# Mutating a minibinder against NH(3)-dependent NAD(+) synthetase

The binder covers a surface of bacterial NH(3)-dependent NAD(+) synthetase formed by a helix and loop near the start of the chain, together with two stretches near its end. Greasy and charged side chains both lie on this surface. Every structure and outcome described here is a computational prediction, with no measurement behind it.

The target sequence: MKPQNLHFDYGLVEAILVPFIRNEIRKFGFGSVVLGLSGGIDSAVVCELAVRALGVENVLALMMPYKTSSQESLDHAELMVDRLGIRYEIMPVTEVVDAFFATRPDASRLRRGNVMARSRMLCLYDVSARDGCLVLGTSNKTELMLGYGTMFGDMASAVNPIGDLYKTQIFGLARHLGIPAPLIDKPPSADLWEGQSDEADLGFSYEEVDQLLYMMLEERMDRDAILAEGIDSAFYQRVRSMVVRNQYKRMMPVIAKLSSRTPGIDFRYARDWQEVR

The starting binder, 72 residues long: NEDVVQLTLEYQDNLYLDSEEADRRFIRRVEEFVEKYGVGDIDPTDGDPGLSEIEYYRRLAIKAVRRFLFPQ

Computed backbone of the complex, before any changes:
Amino acid sequence: MKPQNLHFDYGLVEAILVPFIRNEIRKFGFGSVVLGLSGGIDSAVVCELAVRALGVENVLALMMPYKTSSQESLDHAELMVDRLGIRYEIMPVTEVVDAFFATRPDASRLRRGNVMARSRMLCLYDVSARDGCLVLGTSNKTELMLGYGTMFGDMASAVNPIGDLYKTQIFGLARHLGIPAPLIDKPPSADLWEGQSDEADLGFSYEEVDQLLYMMLEERMDRDAILAEGIDSAFYQRVRSMVVRNQYKRMMPVIAKLSSRTPGIDFRYARDWQEVR
Amino acid sequence: NEDVVQLTLEYQDNLYLDSEEADRRFIRRVEEFVEKYGVGDIDPTDGDPGLSEIEYYRRLAIKAVRRFLFPQ
């Protein structure tokens, strides 16, 4: 299969995303943000962009380890804190998560991962209320399209600057921004249990799935055209199923449309409503 | 390219704002951009019938920006 060129001019991407963050945060009367800094590349990129948009003093990083979280992830999160000179707080989620499962000992790994993600969301939104700031999202386009995330957990945010970038493009943007090599070279992980790897869990590489998603979503190629490019039929069907099956996670929530002005779908307000405030 | 950056800010605002005046101003900005950069060959419809005028211009703006996003 011949690879598609997904790569952008990342200088221009930065030039777009920095004022996007600034404008969306300020549009709602805020001046500062909080985000989860996991030691992964996505949160590192968003953190760097947030600092460039709002300044060091207006970005707070939360490190939210669970008892099985690796020291390596904490060390990599600290690399970004040291690089940027931002404030941070460490808010372990161990006690909250363990208390929830104390009466539910047979819970699956999936349920435990979901509660862990939602406990981190709880920390972020408490800080949001405490400090009068907005939560920045760190989910990329690949994760959102595959549904690889927890609704109202790691997928929850007020503003998401990277949600239209594929994982492969996040690496390109990270290199452009000068993100430290340890974060770029580390295999992607949600750090939900010891040894967790995204690509092992998914059963394909991000490079493979981003190529297919690009053909399906950006080029809008049909099945026969995609298979003619050498894509395995089972791989195609699996990825297509993941995209369709997880539409509800991207709609948040699906609303029964009974008007032409439906919240989250097609309601818009006049610009002068903000000016009259 | 400041024109590209400004156009992205305008189409992002257009997702939230709904007035005839705002829509006309946005359409004019897109038309000026298309003329200035010679990207009038873009077909924003992708063969989809029945686009509203504002949907047409929103798609046109996005496709125009994407031409600058790819090197070359």
């Amino acid at each position: 299969m011949k690879p598609q060129n997904l790569h952008f001019d990342y200088g221009l991407v930065e030039a777009i995303l920095v004022p996007f963050i600034r404008n969306e945060i300020r549009k709602f009367g805020f001046g500062s943000v909080v985000l989860g800094l996991s030691g992964g590349i996505d949160s590192a990129v968003v953190c760097e962009l947030a600092v460039r948009a709002l300044g060091v003093e207006n970005v707070l990083a939360l490190m939210m380890p669970y008892k099985t979280s690796s020291q390596e992830s904490l060390d990599h999160a600290e690399l970004m804190v040291d690089r940027l000179g931002i404030r941070y707080e460490i808010m372990p989620v161990t006690e909250v998560v363990d208390a929830f499962f104390a009466t539910r000992p047979d819970a699956s790994r999936l349920r435990r991962g979901n509660v862990m993600a939602r406990s981190r969301m709880l920390c972020l939104y408490d800080v949001s209320a405490r400090d009068g700031c907005l939560v920045l999202g760190t989910s990329n386009k690949t994760e959102l399209m595959l549904g690889y995330g927890t609704m109202f957990g790691d997928m929850a945010s007020a503003v998401n600057p990277i949600g239209d970038l594929y994982k492969t493009q996040i690496f390109g943007l990270a290199r452009h921004l000068g993100i430290p090599a340890p974060l770029i070279d580390k295999p992607p992980s949600a750090d939900l249990w010891e040894g967790q790897s995204d690509e092992a869990d998914l059963g394909f590489s991000y490079e493979e799935v981003d190529q297919l998603l690009y053909m399906m979503l950006e080029e809008r190629m049909d099945r026969d055209a995609i298979l003619a490019e050498g894509i395995d039929s089972a791989f195609y069907q699996r990825v297509r199923s993941m995209v369709v099956r997880n539409q509800y996670k991207r709609m948040m929530p699906v609303i029964a449309k009974l008007s032409s002005r439906t919240p989250g779908i097609d309601f818009r307000y006049a610009r002068d409503w903000q000016e009259v405030r | 390219n400041e024109d590209v950056v400004q156009l992205t800010l305008e189409y992002q605002d257009n997702l939230y704002l709904d007035s005839e005046e705002a829509d006309r101003r946005f359409i004019r900005r897109v038309e000026e951009f298309v003329e200035k950069y010679g990207v009038g060959d873009i077909d924003p419809t992708d063969g989809d019938p029945g686009l509203s005028e504002i949907e047409y211009y929103r798609r046109l703006a996005i496709k125009a920006v994407r031409r600058f996003l790819f090197p070359q």

Each round mutates the binder's parent sequence, meaning the best design so far, and is compared with it.

## Round 1

Q: Threonine 8, in the binder's first helix, rests against the target's Ile16. What follows from changing it to tyrosine?

A: The design ranks higher and becomes the parent sequence. Tyr8 keeps the contact with the target's Ile16 and also reaches its Phe20. The ring probably covers greasy surface that threonine is too short to reach.

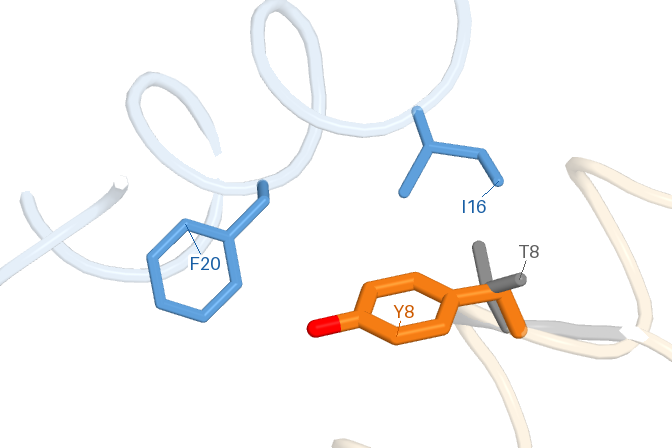
Threonine 8 to tyrosine beside the target's Ile16 and Phe20, with the old side chain gray, the new one orange and target residues blue. In every panel, a dashed line is a polar contact in that particular model; some don't hold up in repeat predictions, and the text doesn't count them.

## Round 2

Q: In the third helix, Arg58 sits near the target's like-charged Arg268, while Leu69 nestles against the target's Phe8, Leu12 and Val13. How do arginine 58 to tryptophan and leucine 69 to phenylalanine fare together?

A: This design is expected to be a weaker binder and is dropped. Trp58 lies against the target's Arg268 and Phe69 adds its Ile16, but the binder's Phe70 loses the target's Tyr214. A ring at 69 may displace its neighbor, though either mutation could be responsible.

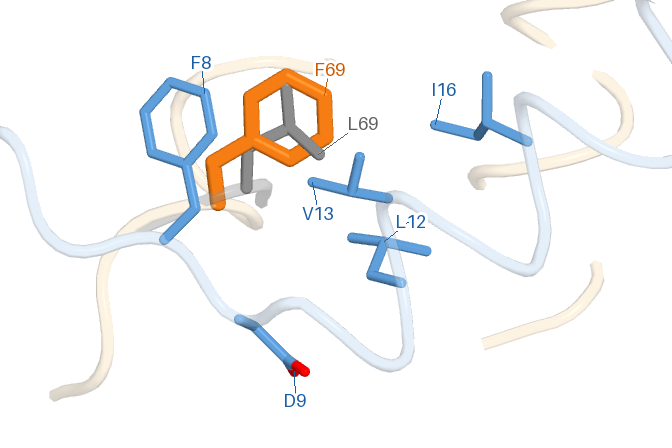
Leucine 69 to phenylalanine, with the target's Phe8, Asp9, Leu12, Val13 and Ile16.

## Round 3

Q: Leu9, in the first helix, leans on the target's Pro19, and Leu69 on its Phe8, Leu12 and Val13. What about leucine 9 to glutamine with leucine 69 to alanine?

A: The pair ranks far lower, so the parent sequence stays. Gln9 only grazes the target's Pro19 and Asn23. Ala69 retains a backbone hydrogen bond to the target's Asp9, but of its greasy partners only Leu12 remains. Lost hydrophobic packing at either site or both is the likely cost.

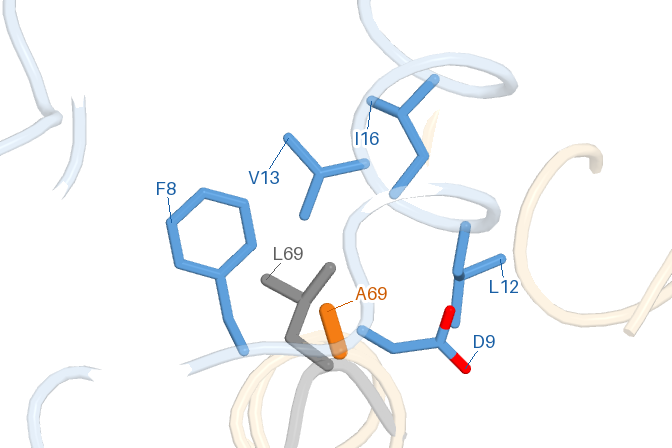
Leucine 69 to alanine, with the target's Phe8, Asp9, Leu12, Val13 and Ile16.

## Round 4

Q: Phe70, in the binder's tail, contacts the target's Phe8 and Tyr214. What does phenylalanine 70 to glutamine do?

A: The ranking is essentially unchanged, and the mutation is set aside. Gln70 still meets the target's Phe8 and hydrogen-bonds to its Tyr214 and the backbone of its Asn5. These polar contacts seem to compensate for the ring.

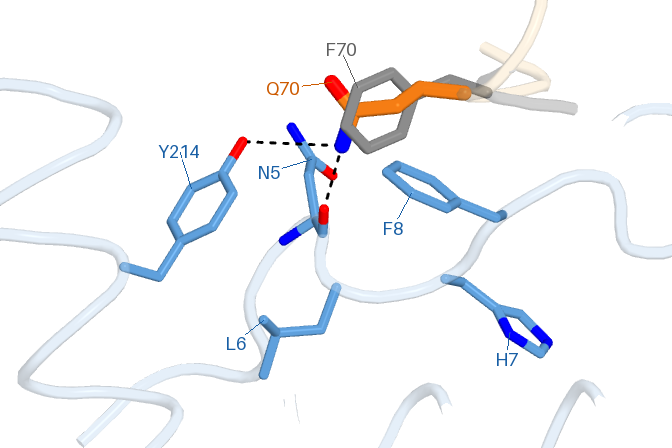
Phenylalanine 70 to glutamine, with the target's Asn5, Leu6, His7, Phe8 and Tyr214.

## Round 5

Q: Arg66, in the third helix, forms a salt bridge with the target's Glu218 and a hydrogen bond with its Tyr214. Phe70 touches that tyrosine and the target's Phe8. What comes of arginine 66 to histidine plus phenylalanine 70 to leucine?

A: Predicted binding holds about level, and the parent sequence is retained. Both new side chains settle against the target's Phe8. Packing there may offset the lost polar bonds.

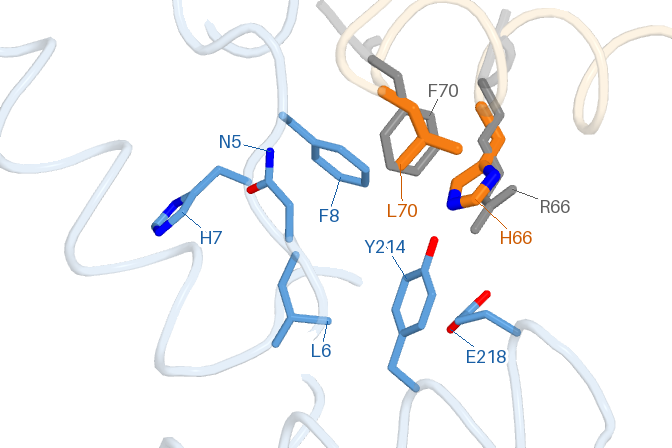
Phenylalanine 70 to leucine and arginine 66 to histidine, with the target's Asn5, Leu6, His7, Phe8, Tyr214 and Glu218.

## Round 6

Q: The loop residue Asp46 skims the target's Arg220, and Arg66 bonds to its Tyr214 and Glu218. How does aspartate 46 to glutamate with arginine 66 to alanine turn out?

A: The combination is predicted to destabilize the complex and is not kept. Glu46 makes a salt bridge with the target's Arg220, but Ala66 has no lasting contact. Unlike histidine, alanine offers nothing in place of arginine's bonds, which may outweigh the new bridge.

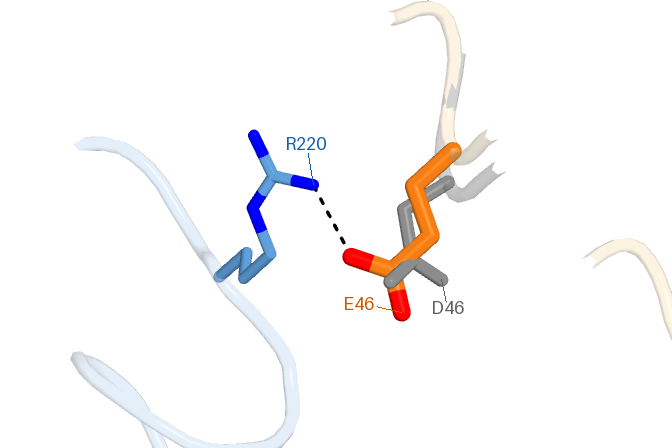
Aspartate 46 to glutamate, with the target's Arg220.

## Round 7

Q: Val65, in the third helix, makes only glancing contact with the target's Ile16. What is the effect of valine 65 to lysine?

A: Predicted binding diminishes sharply, and valine stays. Lys65 finds no stable partner, while the binder's Leu69 loses the target's Val13 and Phe70 loses the target's Tyr214. A long, charged side chain beside this greasy patch may disturb the packing around it.

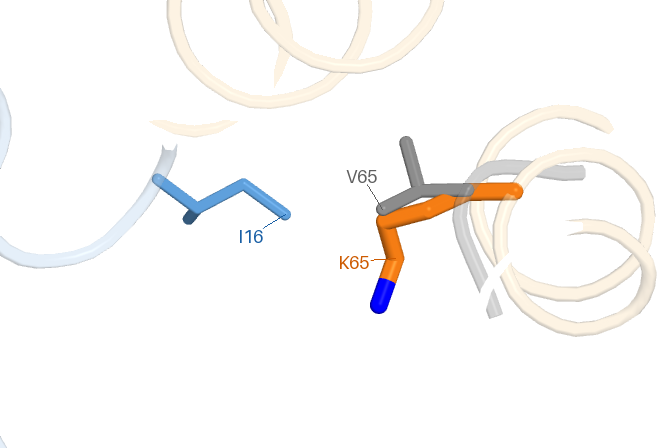
Valine 65 to lysine, with the target's Ile16.

## Round 8

Q: Leu69 sits against the target's Phe8, Leu12 and Val13. What happens with leucine 69 to tryptophan?

A: The variant ranks much lower and is discarded. Trp69 keeps those partners and adds the target's Ile16, yet the binder's Phe70 loses the target's Tyr214 and picks up its His7. As with phenylalanine, the extra bulk may shift the tail, so touching more residues need not mean fitting better.

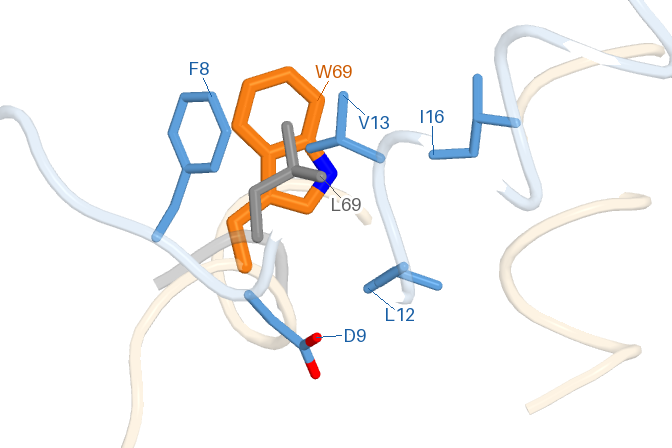
Leucine 69 to tryptophan, with the target's Phe8, Asp9, Leu12, Val13 and Ile16.

## Round 9

Q: Leu9 contacts the target's Pro19, and Asp18, in the loop after the first helix, forms salt bridges with its Arg261 and Arg268. Where do leucine 9 to serine and aspartate 18 to glutamate lead?

A: A weaker binder is expected, so neither is carried forward. Ser9 merely brushes the target's Asn23. Glu18 keeps the bridge to the target's Arg261 but loses the one to Arg268. Each gives something up, and their effects cannot be separated.

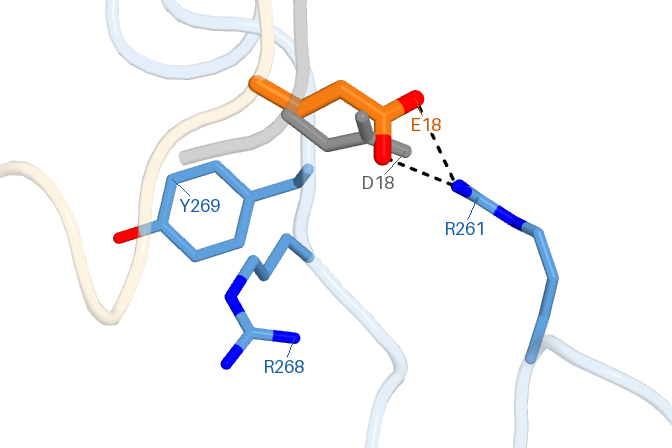
Aspartate 18 to glutamate, with the target's Arg261, Arg268 and Tyr269.

## Round 10

Q: Tyr8 spans the target's Ile16 and Phe20. How does tyrosine 8 to arginine compare?

A: It ranks lower, and tyrosine remains. Arg8 touches the target's Ile16 but misses its Phe20, as threonine does. This supports the idea that a ring covering both residues suits the site.

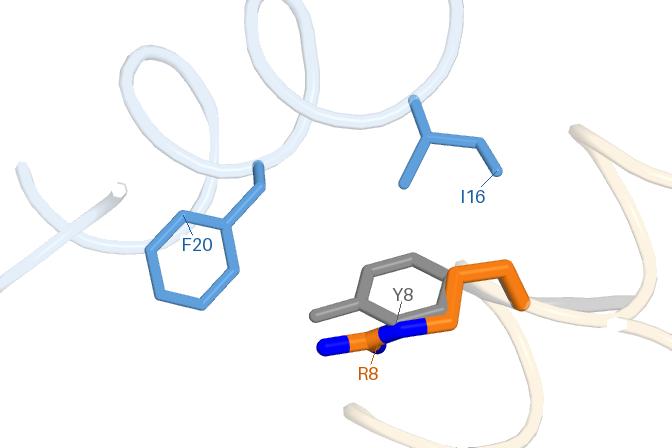
Tyrosine 8 to arginine, with the target's Ile16 and Phe20.

## Round 11

Q: Gln12, in the first helix, lies against the target's Phe20, and Phe70 against its Phe8 and Tyr214. What results from glutamine 12 to asparagine with phenylalanine 70 to glutamine?

A: Together they are predicted to boost binding, and both enter the parent sequence. Asn12 keeps the target's Phe20 and adds a hydrogen bond to its Glu24. Gln70 touches the target's Phe8 and bonds to the backbone of its Asn5. Since Gln70 alone is neutral in round 4, the gain probably comes from Asn12, whose shorter side chain may position the amide better.

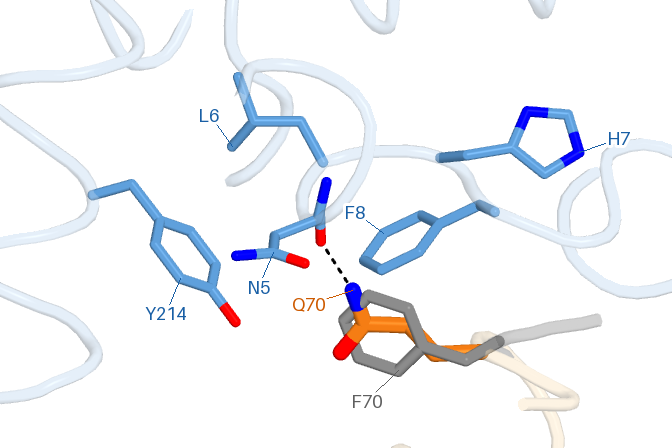
Phenylalanine 70 to glutamine, with the target's Asn5, Leu6, His7, Phe8 and Tyr214.

## Round 12

Q: Val5, in the first helix, meets the target's Ala15, while Arg25, in the second, has no consistent contact. What about valine 5 to alanine and arginine 25 to glutamate?

A: The design ranks lower and is left behind. Ala5 still touches the target's Ala15, and Glu25 stays out of contact. Thinner packing or the reversed charge could matter, but the contacts offer no clear explanation.

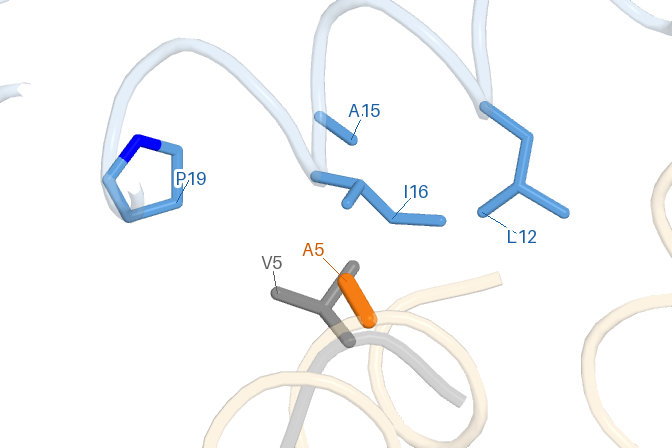
Valine 5 to alanine, with the target's Leu12, Ala15, Ile16 and Pro19.

## Round 13

Q: Asp13, in the first helix, grazes the target's Lys27. In the loops, Leu17 makes a backbone hydrogen bond to the target's Arg268, Val39 has no regular partner, and Asp46 now forms a salt bridge with the target's Arg220. What follows from aspartate 13 to glutamate, leucine 17 to glutamate, valine 39 to leucine and aspartate 46 to glutamine?

A: The set is predicted to stabilize the complex, and all four join the parent sequence. Glu13 forms a salt bridge with the target's Lys27, despite the like charge of its nearby Glu24. Gln46 lies along the target's Arg220 and hydrogen-bonds to the backbone of its Glu218. Glu17 hardly reaches the target's Arg268, and Leu39 remains out of contact. The new polar bonds may help, but no single mutation can be credited.

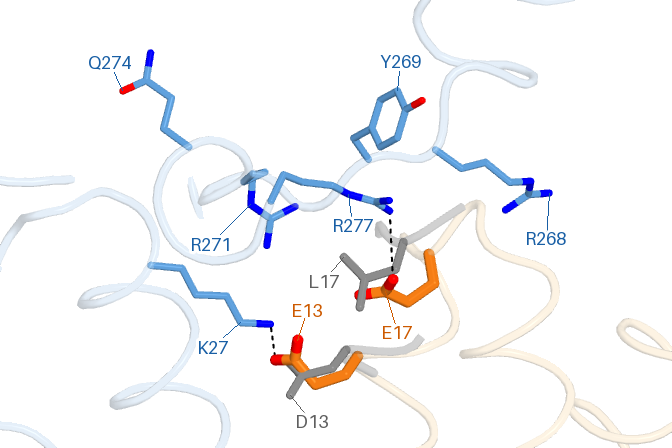
Leucine 17 to glutamate and aspartate 13 to glutamate, with the target's Lys27, Arg268, Tyr269, Arg271, Gln274 and Arg277.

## Round 14

Q: Val65 brushes the target's Ile16, and Leu69 fits against its Phe8, Leu12 and Val13. How do valine 65 to isoleucine and leucine 69 to alanine perform?

A: A much weaker binder is expected, and the parent sequence stands. Ile65 gains no contact, while Ala69 loses the target's Leu12 and Val13. The result echoes round 3 and suggests alanine is too small here, although it is never tested alone.

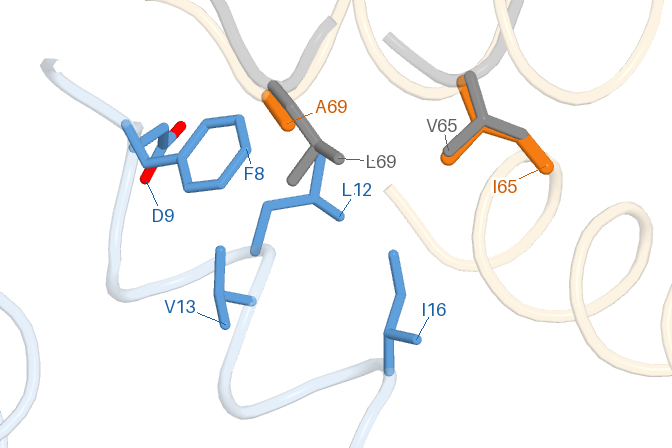
Leucine 69 to alanine and valine 65 to isoleucine, with the target's Phe8, Asp9, Leu12, Val13 and Ile16.

## Round 15

Q: In the first helix, Tyr8 covers the target's Ile16 and Phe20, and Leu15 skims its Arg268. In the third, Arg58 is near that same arginine, and Phe68 lightly touches the target's Asp9 and Leu12. What comes of tyrosine 8 to arginine, leucine 15 to methionine, arginine 58 to tryptophan and phenylalanine 68 to tyrosine?

A: This variant ranks far lower and is dropped. Its placement on the target is too uncertain for new contacts to be read. Arg8 is unfavorable alone in round 10 and may contribute, but the other mutations could too.

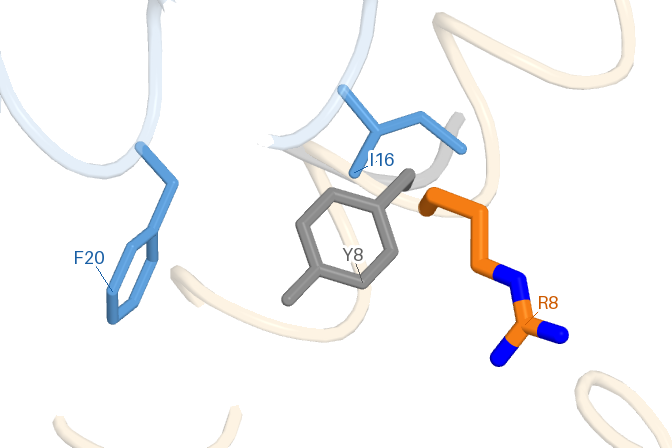
Tyrosine 8 to arginine, with the target's Ile16 and Phe20.

## Round 16

Q: Gln46 rests on the target's Arg220 and bonds to the backbone of its Glu218. What does glutamine 46 to aspartate do?

A: The ranking hardly moves, and glutamine is retained. Asp46 loses the hydrogen bond and only grazes the target's Arg220. Position 46 therefore seems tolerant and is unlikely to explain the gain in round 13.

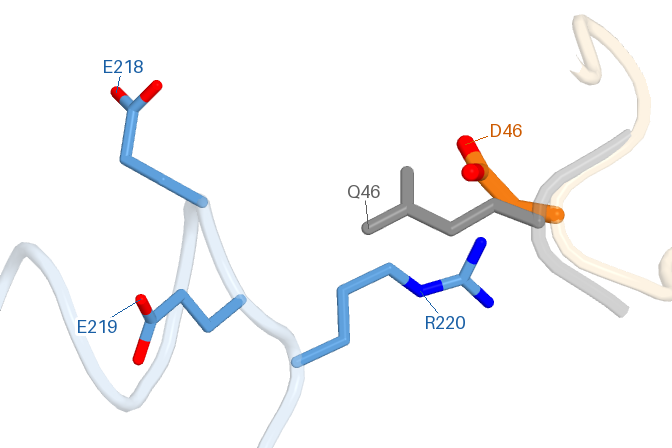
Glutamine 46 to aspartate, with the target's Glu218, Glu219 and Arg220.

## What the predictions favor

The best design is the one from round 13, carrying Tyr8, Asn12, Glu13, Glu17, Leu39, Gln46 and Gln70. It ranks far higher than the start, and its interface is predicted with confidence.

Its sequence: NEDVVQLYLEYNENLYEDSEEADRRFIRRVEEFVEKYGLGDIDPTQGDPGLSEIEYYRRLAIKAVRRFLQPQ

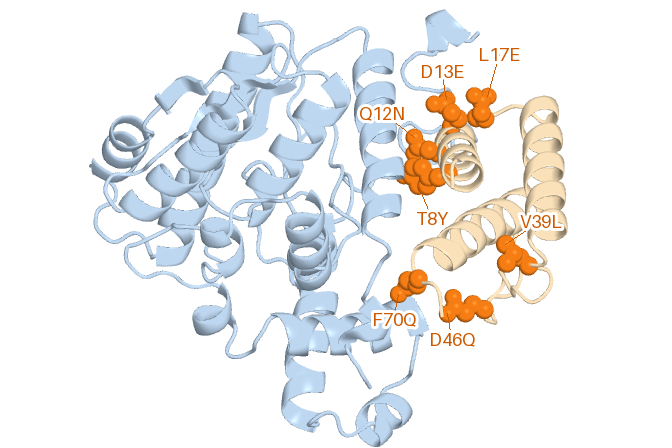
The whole final complex, with the target pale blue, the binder pale orange and side chains that differ from the start as orange spheres.

The predictions favor close hydrophobic packing along the target's early helix and loop. Binder position 8 does best with an aromatic ring spanning the target's Ile16 and Phe20. Position 69 suits leucine, which fits the target's Phe8, Leu12 and Val13, while smaller and larger replacements all appear in lower-ranking designs. The binder's Val5 and Leu9 seem worth keeping, though they are changed only alongside other mutations.

Polar contacts surround this core. Asparagine at binder position 12 is favored for reaching the target's Glu24. The best design also pairs its Glu13, Asp18 and Arg66 with the target's Lys27, Arg261 and Glu218, respectively, though none of these bridges is tested alone. Binder positions 46 and 70 allow some latitude.

The predictions argue against arginine at binder position 8, lysine at 65 and bulky rings at 69, and more tentatively against trimming 66 or 69 to alanine.